A nanobody against an HK97-gp10 family protein

The surface this nanobody covers is mostly helical. It runs from the target's N-terminal strand and first helix across to its C-terminal helix, where hydrophobic side chains lie beside a row of acidic ones. The target is a putative phage morphogenesis protein of the HK97-gp10 family, from Peptostreptococcaceae. All structures and binding outcomes here come from computation, and none has been measured.

Target sequence: MEIKITSDAEKILKKFNNTATVEKDVSKLVKDTLYNIEKDAKRDCPVDTGRLRGSITTNIISTYSGEVGTNVEYADYVNSGTRYQEAQPYFDSAVENNEDKFNDTLDEIIERLLE

Starting nanobody: QVQLVESGGGLVQAGGSLRLSCAASGNLRSFSIVGWYRQTPGSQRELVATIVRVRGRFAGNTNYVDSVKGRFTISGDNAKNTVYLQMSSLKPEDTAVYYCNLGRLTLRGGGLEEYWGQGTQVTVSS

The two are predicted to dock like this:
């Protein structure tokens, strides 16, 4: 299974006629958020699946894009559960825990541009 | 989930005015860029104007394509979650289907969420 989170801010930011400073701040936000998702997913990953926890990695693809995921074949079953195994949503929870902070920080970056 | 509904298009003589409306509903979130695009047959959609929405409010930062500067004004009504395009000094070249667009960043679904309205026709006769 592969779970990817990507952010492509370039299309949105071109609409601002933006500066290099705003682009740098958004790029840092994307990178920091992806690494925090990795950290939280590893923390909350069931310990009896140490192979799964060790496989969770972040790959930065471009200035505004990256992914956090794993190629371990049973990762989705652990996260989402089956009819025989209760869900342990370590990855979905990591994403949810970081959404508000991402949005708040993005608002701060944009507000500085508008002032 | 966001829905965008355009209205206000129609037929108008050159030199005339129209006001387009884009009513947005659903989960609008705190940050988005809302705007108008236009398209003629055989061409790609062209950006016309944008307005920033931040902390749930239209912020007044606007951007326009050069061909409409001084003639078109984009604005937002926070209470109605509605964006307007006031078009004046209309030219036959402004004839197109006008689409409302809302774009924002998200951690899910590929990082970009984008929504389009159905479009409203503007026809400027000479």

Numbering is sequential along each chain, with no antibody scheme applied. Replacements are always in the binder. Each candidate is made from, and compared with, the reference, meaning the best design so far.

Candidate 1. V54L with L112G ranks level with the starting design, which remains the reference. In CDR2, Leu54 lies against the same target residues as valine did: Asp107, Ile110 and Glu111. In CDR3, glycine gives up the packing of Leu112 on target Ile12 and only grazes target Thr6 and Asp8. That hydrophobic contact looks dispensable, although the two replacements could be offsetting each other.

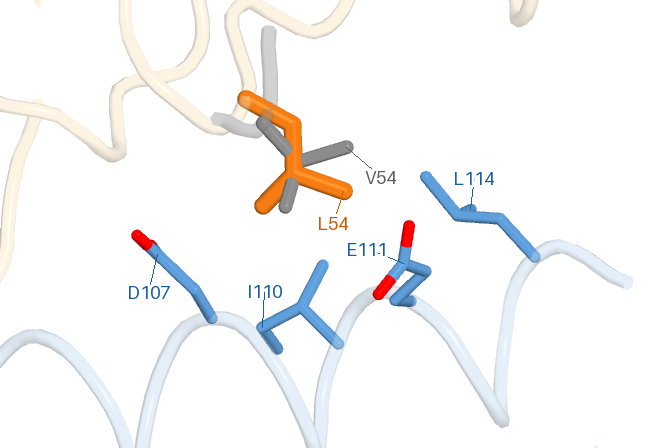
V54L beside target Asp107, Ile110, Glu111 and Leu114, with the old side chain gray, the new one orange and target residues blue. Only one of the repeated predictions is pictured each time, with dashes for its possible hydrogen bonds; a bond that most other predictions lack is treated as absent in the text.

Candidate 2. L105I with G109A, both in CDR3, gives a better predicted binder. Ile105 takes over the leucine's place against target Ala9, Phe102 and Leu106, a nonpolar patch suited to either isomer. Binder position 109 has no persistent contact as glycine or alanine. The contacts do not explain the gain. Both replacements restrict the backbone and might steady the loop, but neither can be credited alone. Both enter the reference.

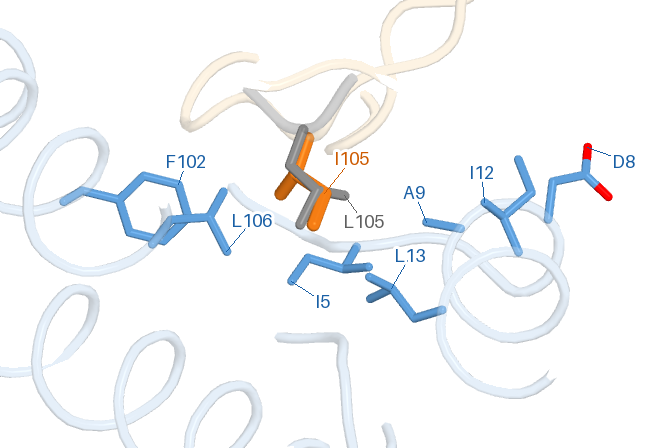
L105I among target residues including Ala9, Ile12, Phe102 and Leu106.

Candidate 3. V52I is predicted to be tolerated, with no advantage, and is not kept. Val52 in CDR2 rests on target Phe16. Isoleucine, one carbon larger, keeps that contact and also reaches target Leu114, while binder Arg55 picks up a salt bridge to target Glu108. These additions leave the ranking where it was.

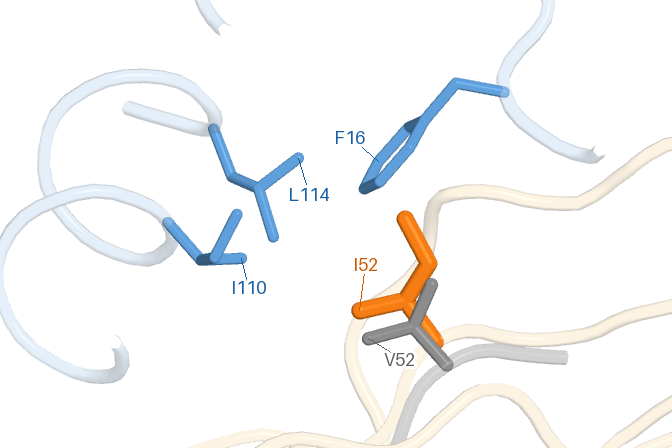
V52I with target Phe16, Ile110 and Leu114.

Candidate 4. V52L ranks lower than the reference, so valine stays. Leucine extends the packing from target Phe16 to Ile110 and Leu114, and the loss therefore comes despite wider hydrophobic contact. Valine and isoleucine both branch at the beta carbon, whereas leucine branches farther out. Shape may matter more here than reach.

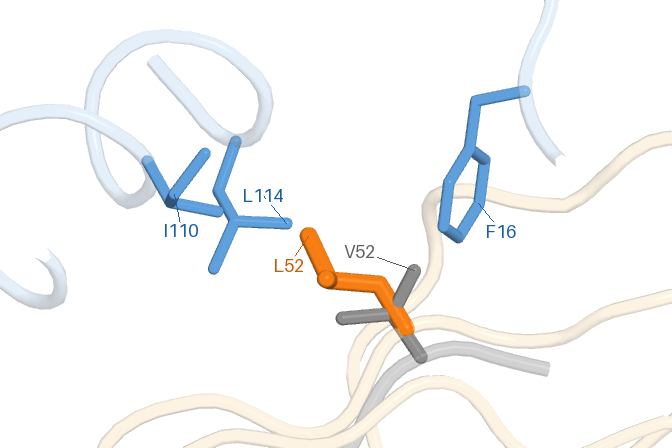
V52L with target Phe16, Ile110 and Leu114.

Candidate 5. T106S makes no appreciable difference to the score and is set aside. This CDR3 residue only brushes the target's N-terminal end, at Lys4 as threonine and Thr6 as serine, so its methyl group seems to contribute little. Elsewhere, the hydrogen bond to target Asp107 passes from binder Ser30 to the backbone of binder Phe31. Binder Val52 reaches target Leu114, and binder Arg55 pairs with target Glu108.

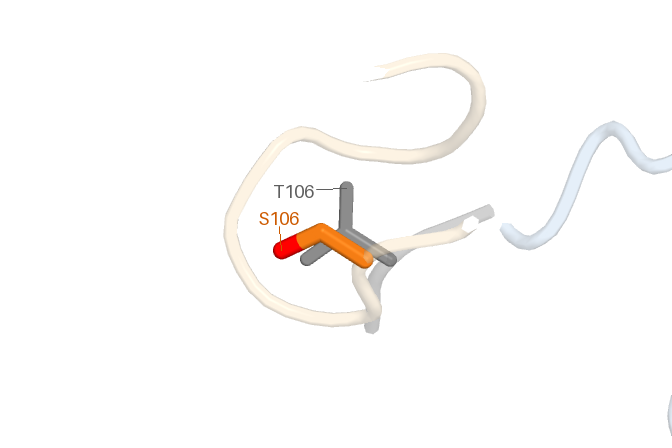
T106S, with no target residue near enough to be drawn.

Candidate 6. A59P is a large predicted loss and is dropped. Ala59 in CDR2 sits against target Leu114, but the proline variant cannot be placed on the target with confidence, so its contacts are unknown. Proline removes a backbone NH and constrains the chain, which may be incompatible with the shape this loop needs.

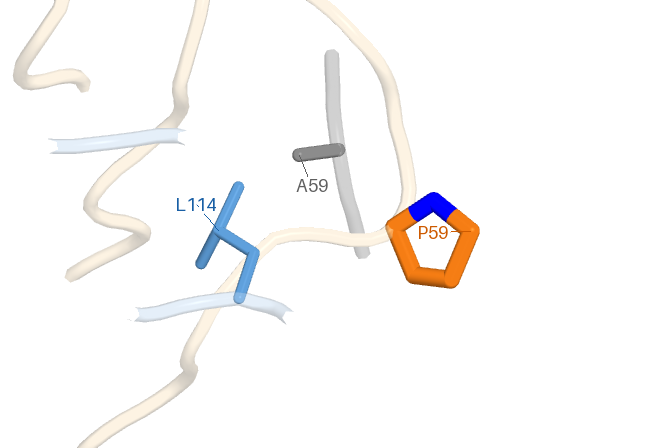
A59P near target Leu114, with the variant laid onto the earlier design's pose.

Candidate 7. R55E with E114K is inferior by the score, and the reference stands. Arg55 in CDR2 lies along target Asp107 and Glu111 and forms a salt bridge with the latter. Glutamate barely reaches Glu111 and brings negative charge to an acidic surface. Binder position 114 in CDR3 makes no lasting contact with either charge, and binder Ile105 loses its packing on target Phe102. Repulsion at position 55 is a plausible cause, though the pair does not isolate it.

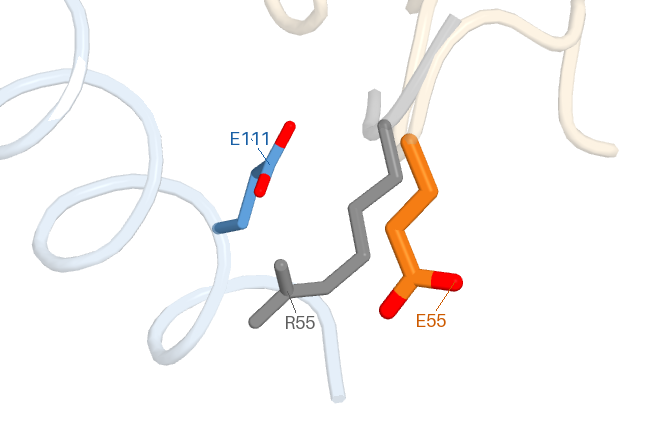
R55E near target Glu111, with the old binder laid onto the new pose.

Candidate 8. F31Y with L107E is predicted to be severely damaging, and neither is kept. In the reference, Phe31 of CDR1 packs on target Leu106 and Ile110, and Leu107 of CDR3 on target Thr33, Glu99 and Phe102. No reliable pose emerges for the variant. One replacement adds a hydroxyl at a nonpolar contact, and the other puts a carboxylate where leucine met an aromatic ring and an acid. Either could be responsible.

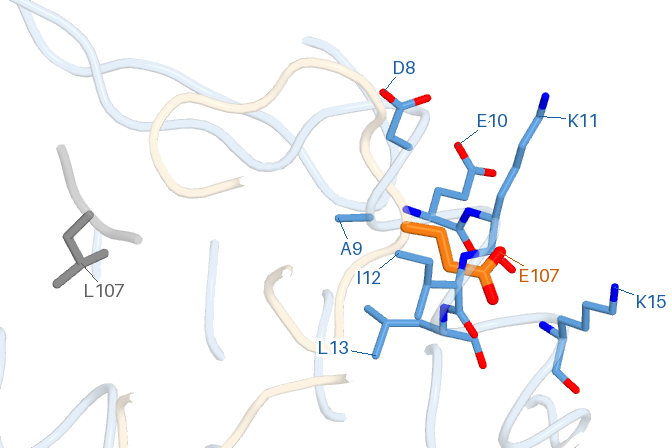
L107E, with the variant laid onto the earlier design's pose, near target residues including Asp8, Glu10, Lys11 and Ile12.

Candidate 9. R55L, on its own, yields a far poorer predicted binder and is discarded. Leucine cannot reproduce the arginine's salt bridge to target Glu111, and the model no longer settles on a dependable complex. Together with candidate 7, this suggests that the acidic helix favors a positive partner here. The contacts do not say why leucine fares worse than the glutamate-containing pair.

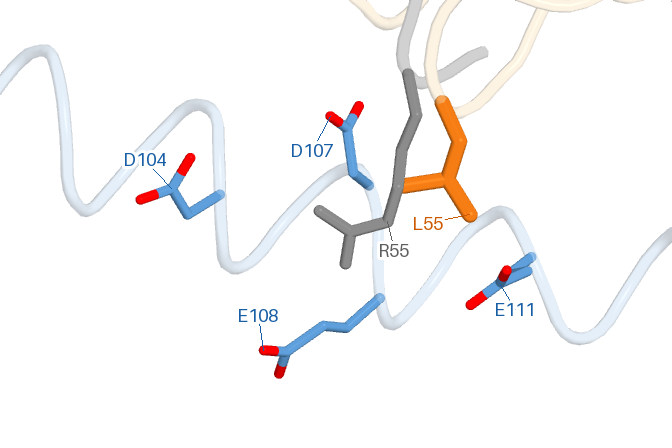
R55L with target Asp104, Asp107, Glu108 and Glu111.

Candidate 10. V54I brings neither a predicted gain nor a loss, and the reference keeps valine. Isoleucine meets target Asp107, Ile110 and Glu111 just as valine does, while the neighboring binder Arg55 stops packing on Asp107. As with leucine in candidate 1, the extra carbon finds no new partner at this partly polar site.

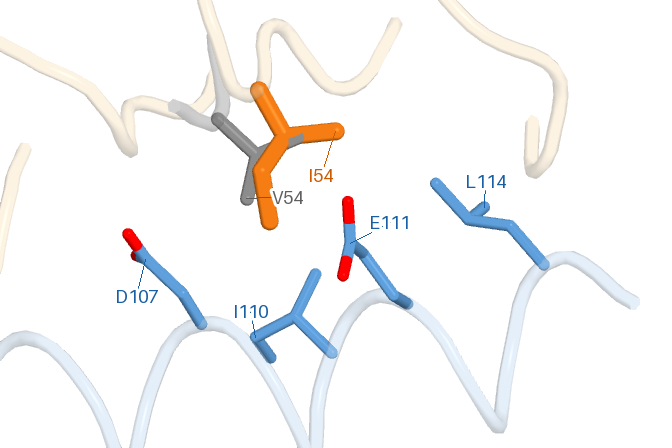
V54I with target Asp107, Ile110, Glu111 and Leu114.

Candidate 11. S30A ranks about even with the reference and is not adopted. Removing the hydroxyl from this CDR1 residue ends its hydrogen bond to target Asp107, which alanine hardly touches. The backbone of binder Phe31 bonds to Asp107 instead, which may compensate. Binder Val52 again reaches target Leu114, and binder Arg55 pairs with target Glu108.

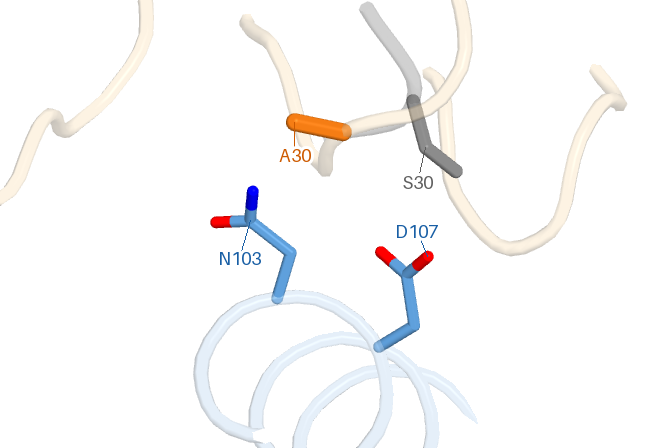
S30A beside target Asn103 and Asp107.

Candidate 12. S30H is predicted to be advantageous and becomes the reference. Like serine, histidine hydrogen bonds to target Asp107, but its ring also packs against that residue and target Asn103. The backbone bond from binder Phe31 to Asp107 appears too, though it accompanied no gain in candidates 5 and 11. The likelier benefit is a larger polar side chain that covers more of the helix while still bonding to it.

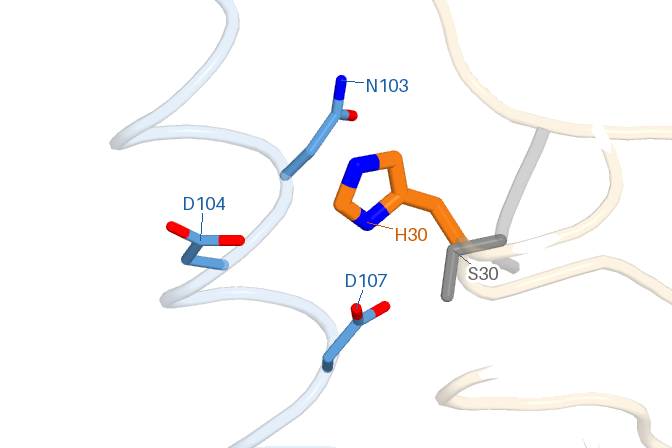
S30H with target Asn103, Asp104 and Asp107.

Candidate 13. G103A leaves the ranking essentially unchanged, and glycine is retained. The CDR3 glycine only skims target Ile12, whereas the alanine's methyl group packs against it. There appears to be room for this small nonpolar addition, but no predicted reward for it.

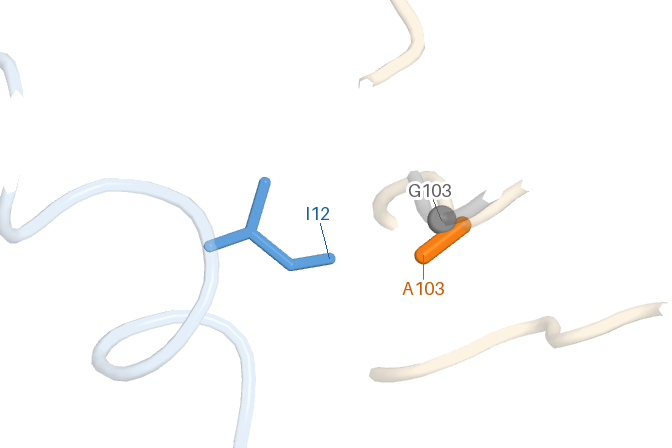
G103A next to target Ile12.

Candidate 14. T106S, now in the His30 background, is again neutral by the score and is not carried forward. Neither threonine nor serine holds a contact with the target here, and framework Asn61 of the binder loses its packing on target Phe16. Both backgrounds suggest indifference between these small hydroxyl side chains.

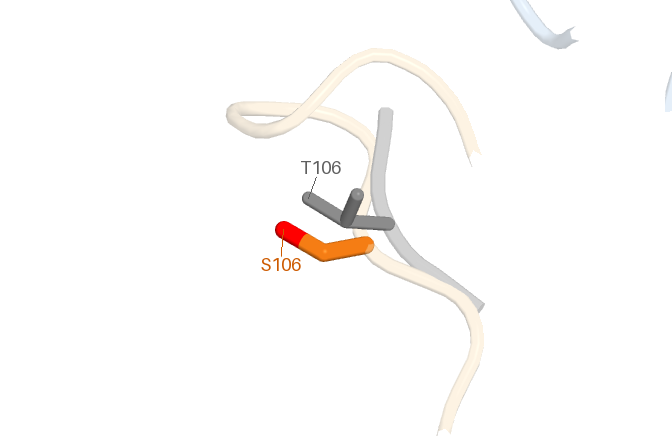
T106S in the His30 background, with no target residue within drawing range.

Candidate 15. R55K is predicted to be tolerated, without displacing the reference. Arg55 at this stage packs on target Asp107 and forms salt bridges with target Glu108 and Glu111. Lysine preserves all of this and also lies against Glu111. Set beside the leucine and glutamate variants, it points to a need for a long, positively charged side chain, with no particular requirement for arginine.

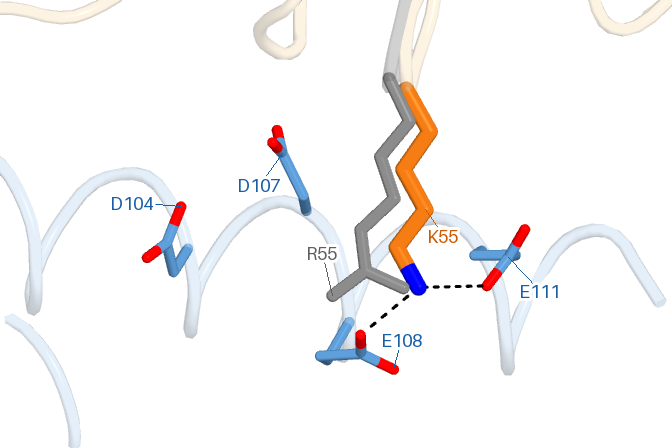
R55K facing target Asp104, Asp107, Glu108 and Glu111.

Candidate 16. G103A with I105L ranks alongside the reference, which is unchanged. This time the binder's Ala103 only grazes target Ile12. The restored Leu105 reaches Ile12 while keeping the isoleucine's contacts with target Ala9, Phe102 and Leu106. The patch seems to accept either isomer, a further reason not to assign the gain in candidate 2 to isoleucine alone.

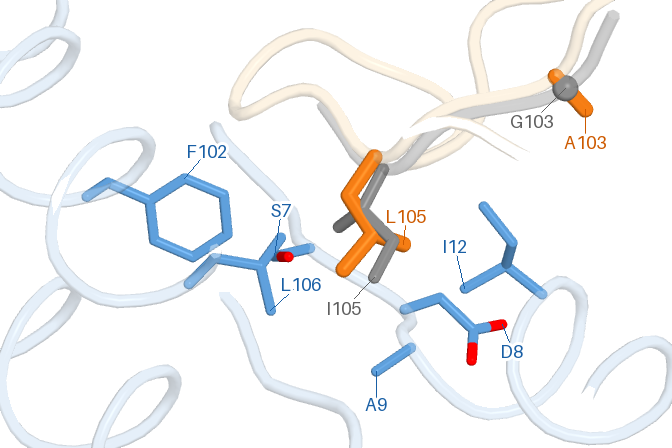
I105L and G103A with target residues including Ala9, Ile12, Phe102 and Leu106.

Candidate 17. R53L is superior by the score and is adopted as the reference. Arg53 in CDR2 has no stable target contact, and leucine only just touches target Ile110, so the effect is probably indirect. Binder Ile33 now packs on target Phe16, binder Leu47 packs on target Lys15, and binder Thr50 hydrogen bonds to the Lys15 backbone. In exchange, binder His30 stops packing on target Asp107, and binder Phe31 loses both its backbone bond to Asp107 and its contact with target Leu106. The nanobody may be settling toward the end of the target's first helix.

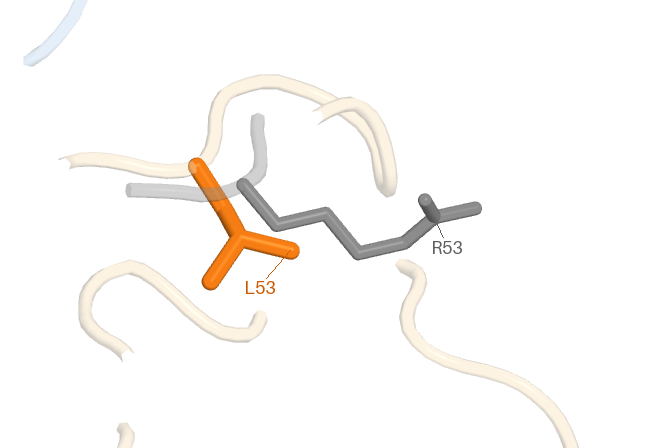
R53L, with no target residue close enough to appear.

Candidate 18. T50E ranks far lower and is not kept. Thr50 in CDR2 hydrogen bonds to the backbone of target Lys15, whereas glutamate packs on the lysine and forms a salt bridge with it. Binder Ser32, Val52 and Asn61 gain contacts around target Ile12 and Lys15. However, binder Leu47 loses target Lys15, binder Ile33 loses target Phe16, and binder His30 no longer bonds to target Asp107. The longer, charged side chain may disturb the fit by more than its salt bridge repays.

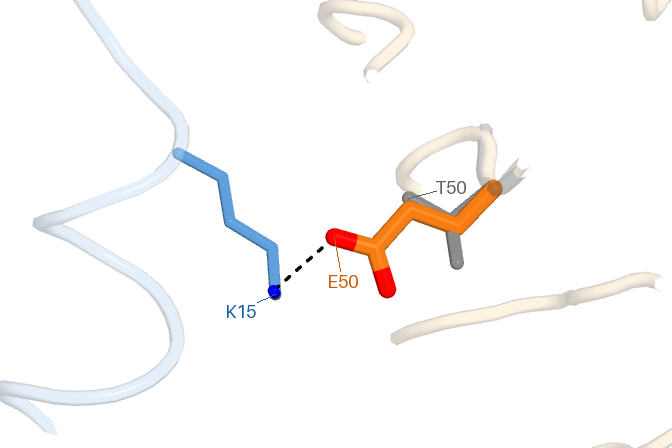
T50E at target Lys15, with the old binder laid onto the new pose.

The best design overall is candidate 17, which carries S30H, R53L, L105I and G109A. It is a far better predicted binder than the start, and its modelled interface is moderately confident.

Final nanobody: QVQLVESGGGLVQAGGSLRLSCAASGNLRHFSIVGWYRQTPGSQRELVATIVLVRGRFAGNTNYVDSVKGRFTISGDNAKNTVYLQMSSLKPEDTAVYYCNLGRITLRAGGLEEYWGQGTQVTVSS

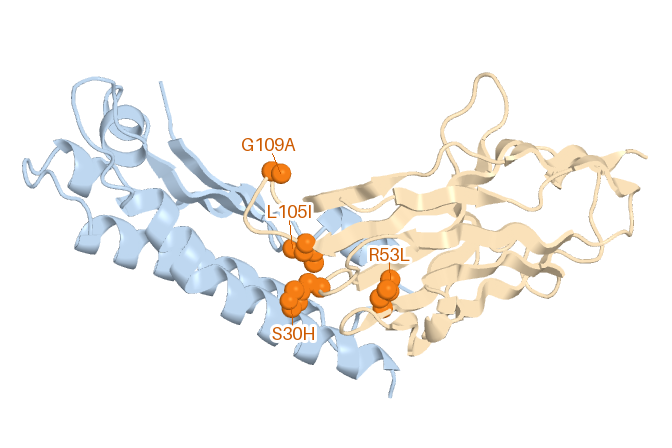
The whole final complex, with the target pale blue, the binder pale orange and the side chains that differ from the start as orange spheres.

On the target's acidic C-terminal helix, the predictions favor a long cation at binder position 55, either arginine or lysine, facing target Glu111. They also favor histidine over serine or alanine at binder position 30, against target Asn103 and Asp107. In the final model, binder Arg29 and Arg108 add salt bridges to target Asp104 and Glu99, respectively, though neither is varied.

The nonpolar patches are best served by aliphatic side chains. Isoleucine or leucine at binder position 105 covers target Ala9, Ile12, Phe102 and Leu106, while binder Leu107 lies on target Thr33, Ile37 and Phe102. Valine suffices at binder positions 52 and 54, which together cover target Phe16, Ile110 and Leu114. Leucine is preferred to arginine at binder position 53, despite making little contact. Around target Lys15, the favored arrangement has binder Thr50 bonding to the backbone, with binder Ile33 and Leu47 packed alongside.

The predictions argue against leucine at binder position 52 or 55, proline at 59 and glutamate at 50. They also disfavor the pairs R55E with E114K and F31Y with L107E, whose members are not tested separately. Added packing or a new salt bridge does not by itself improve predicted binding to this target, and seems useful only when it suits the surrounding fit.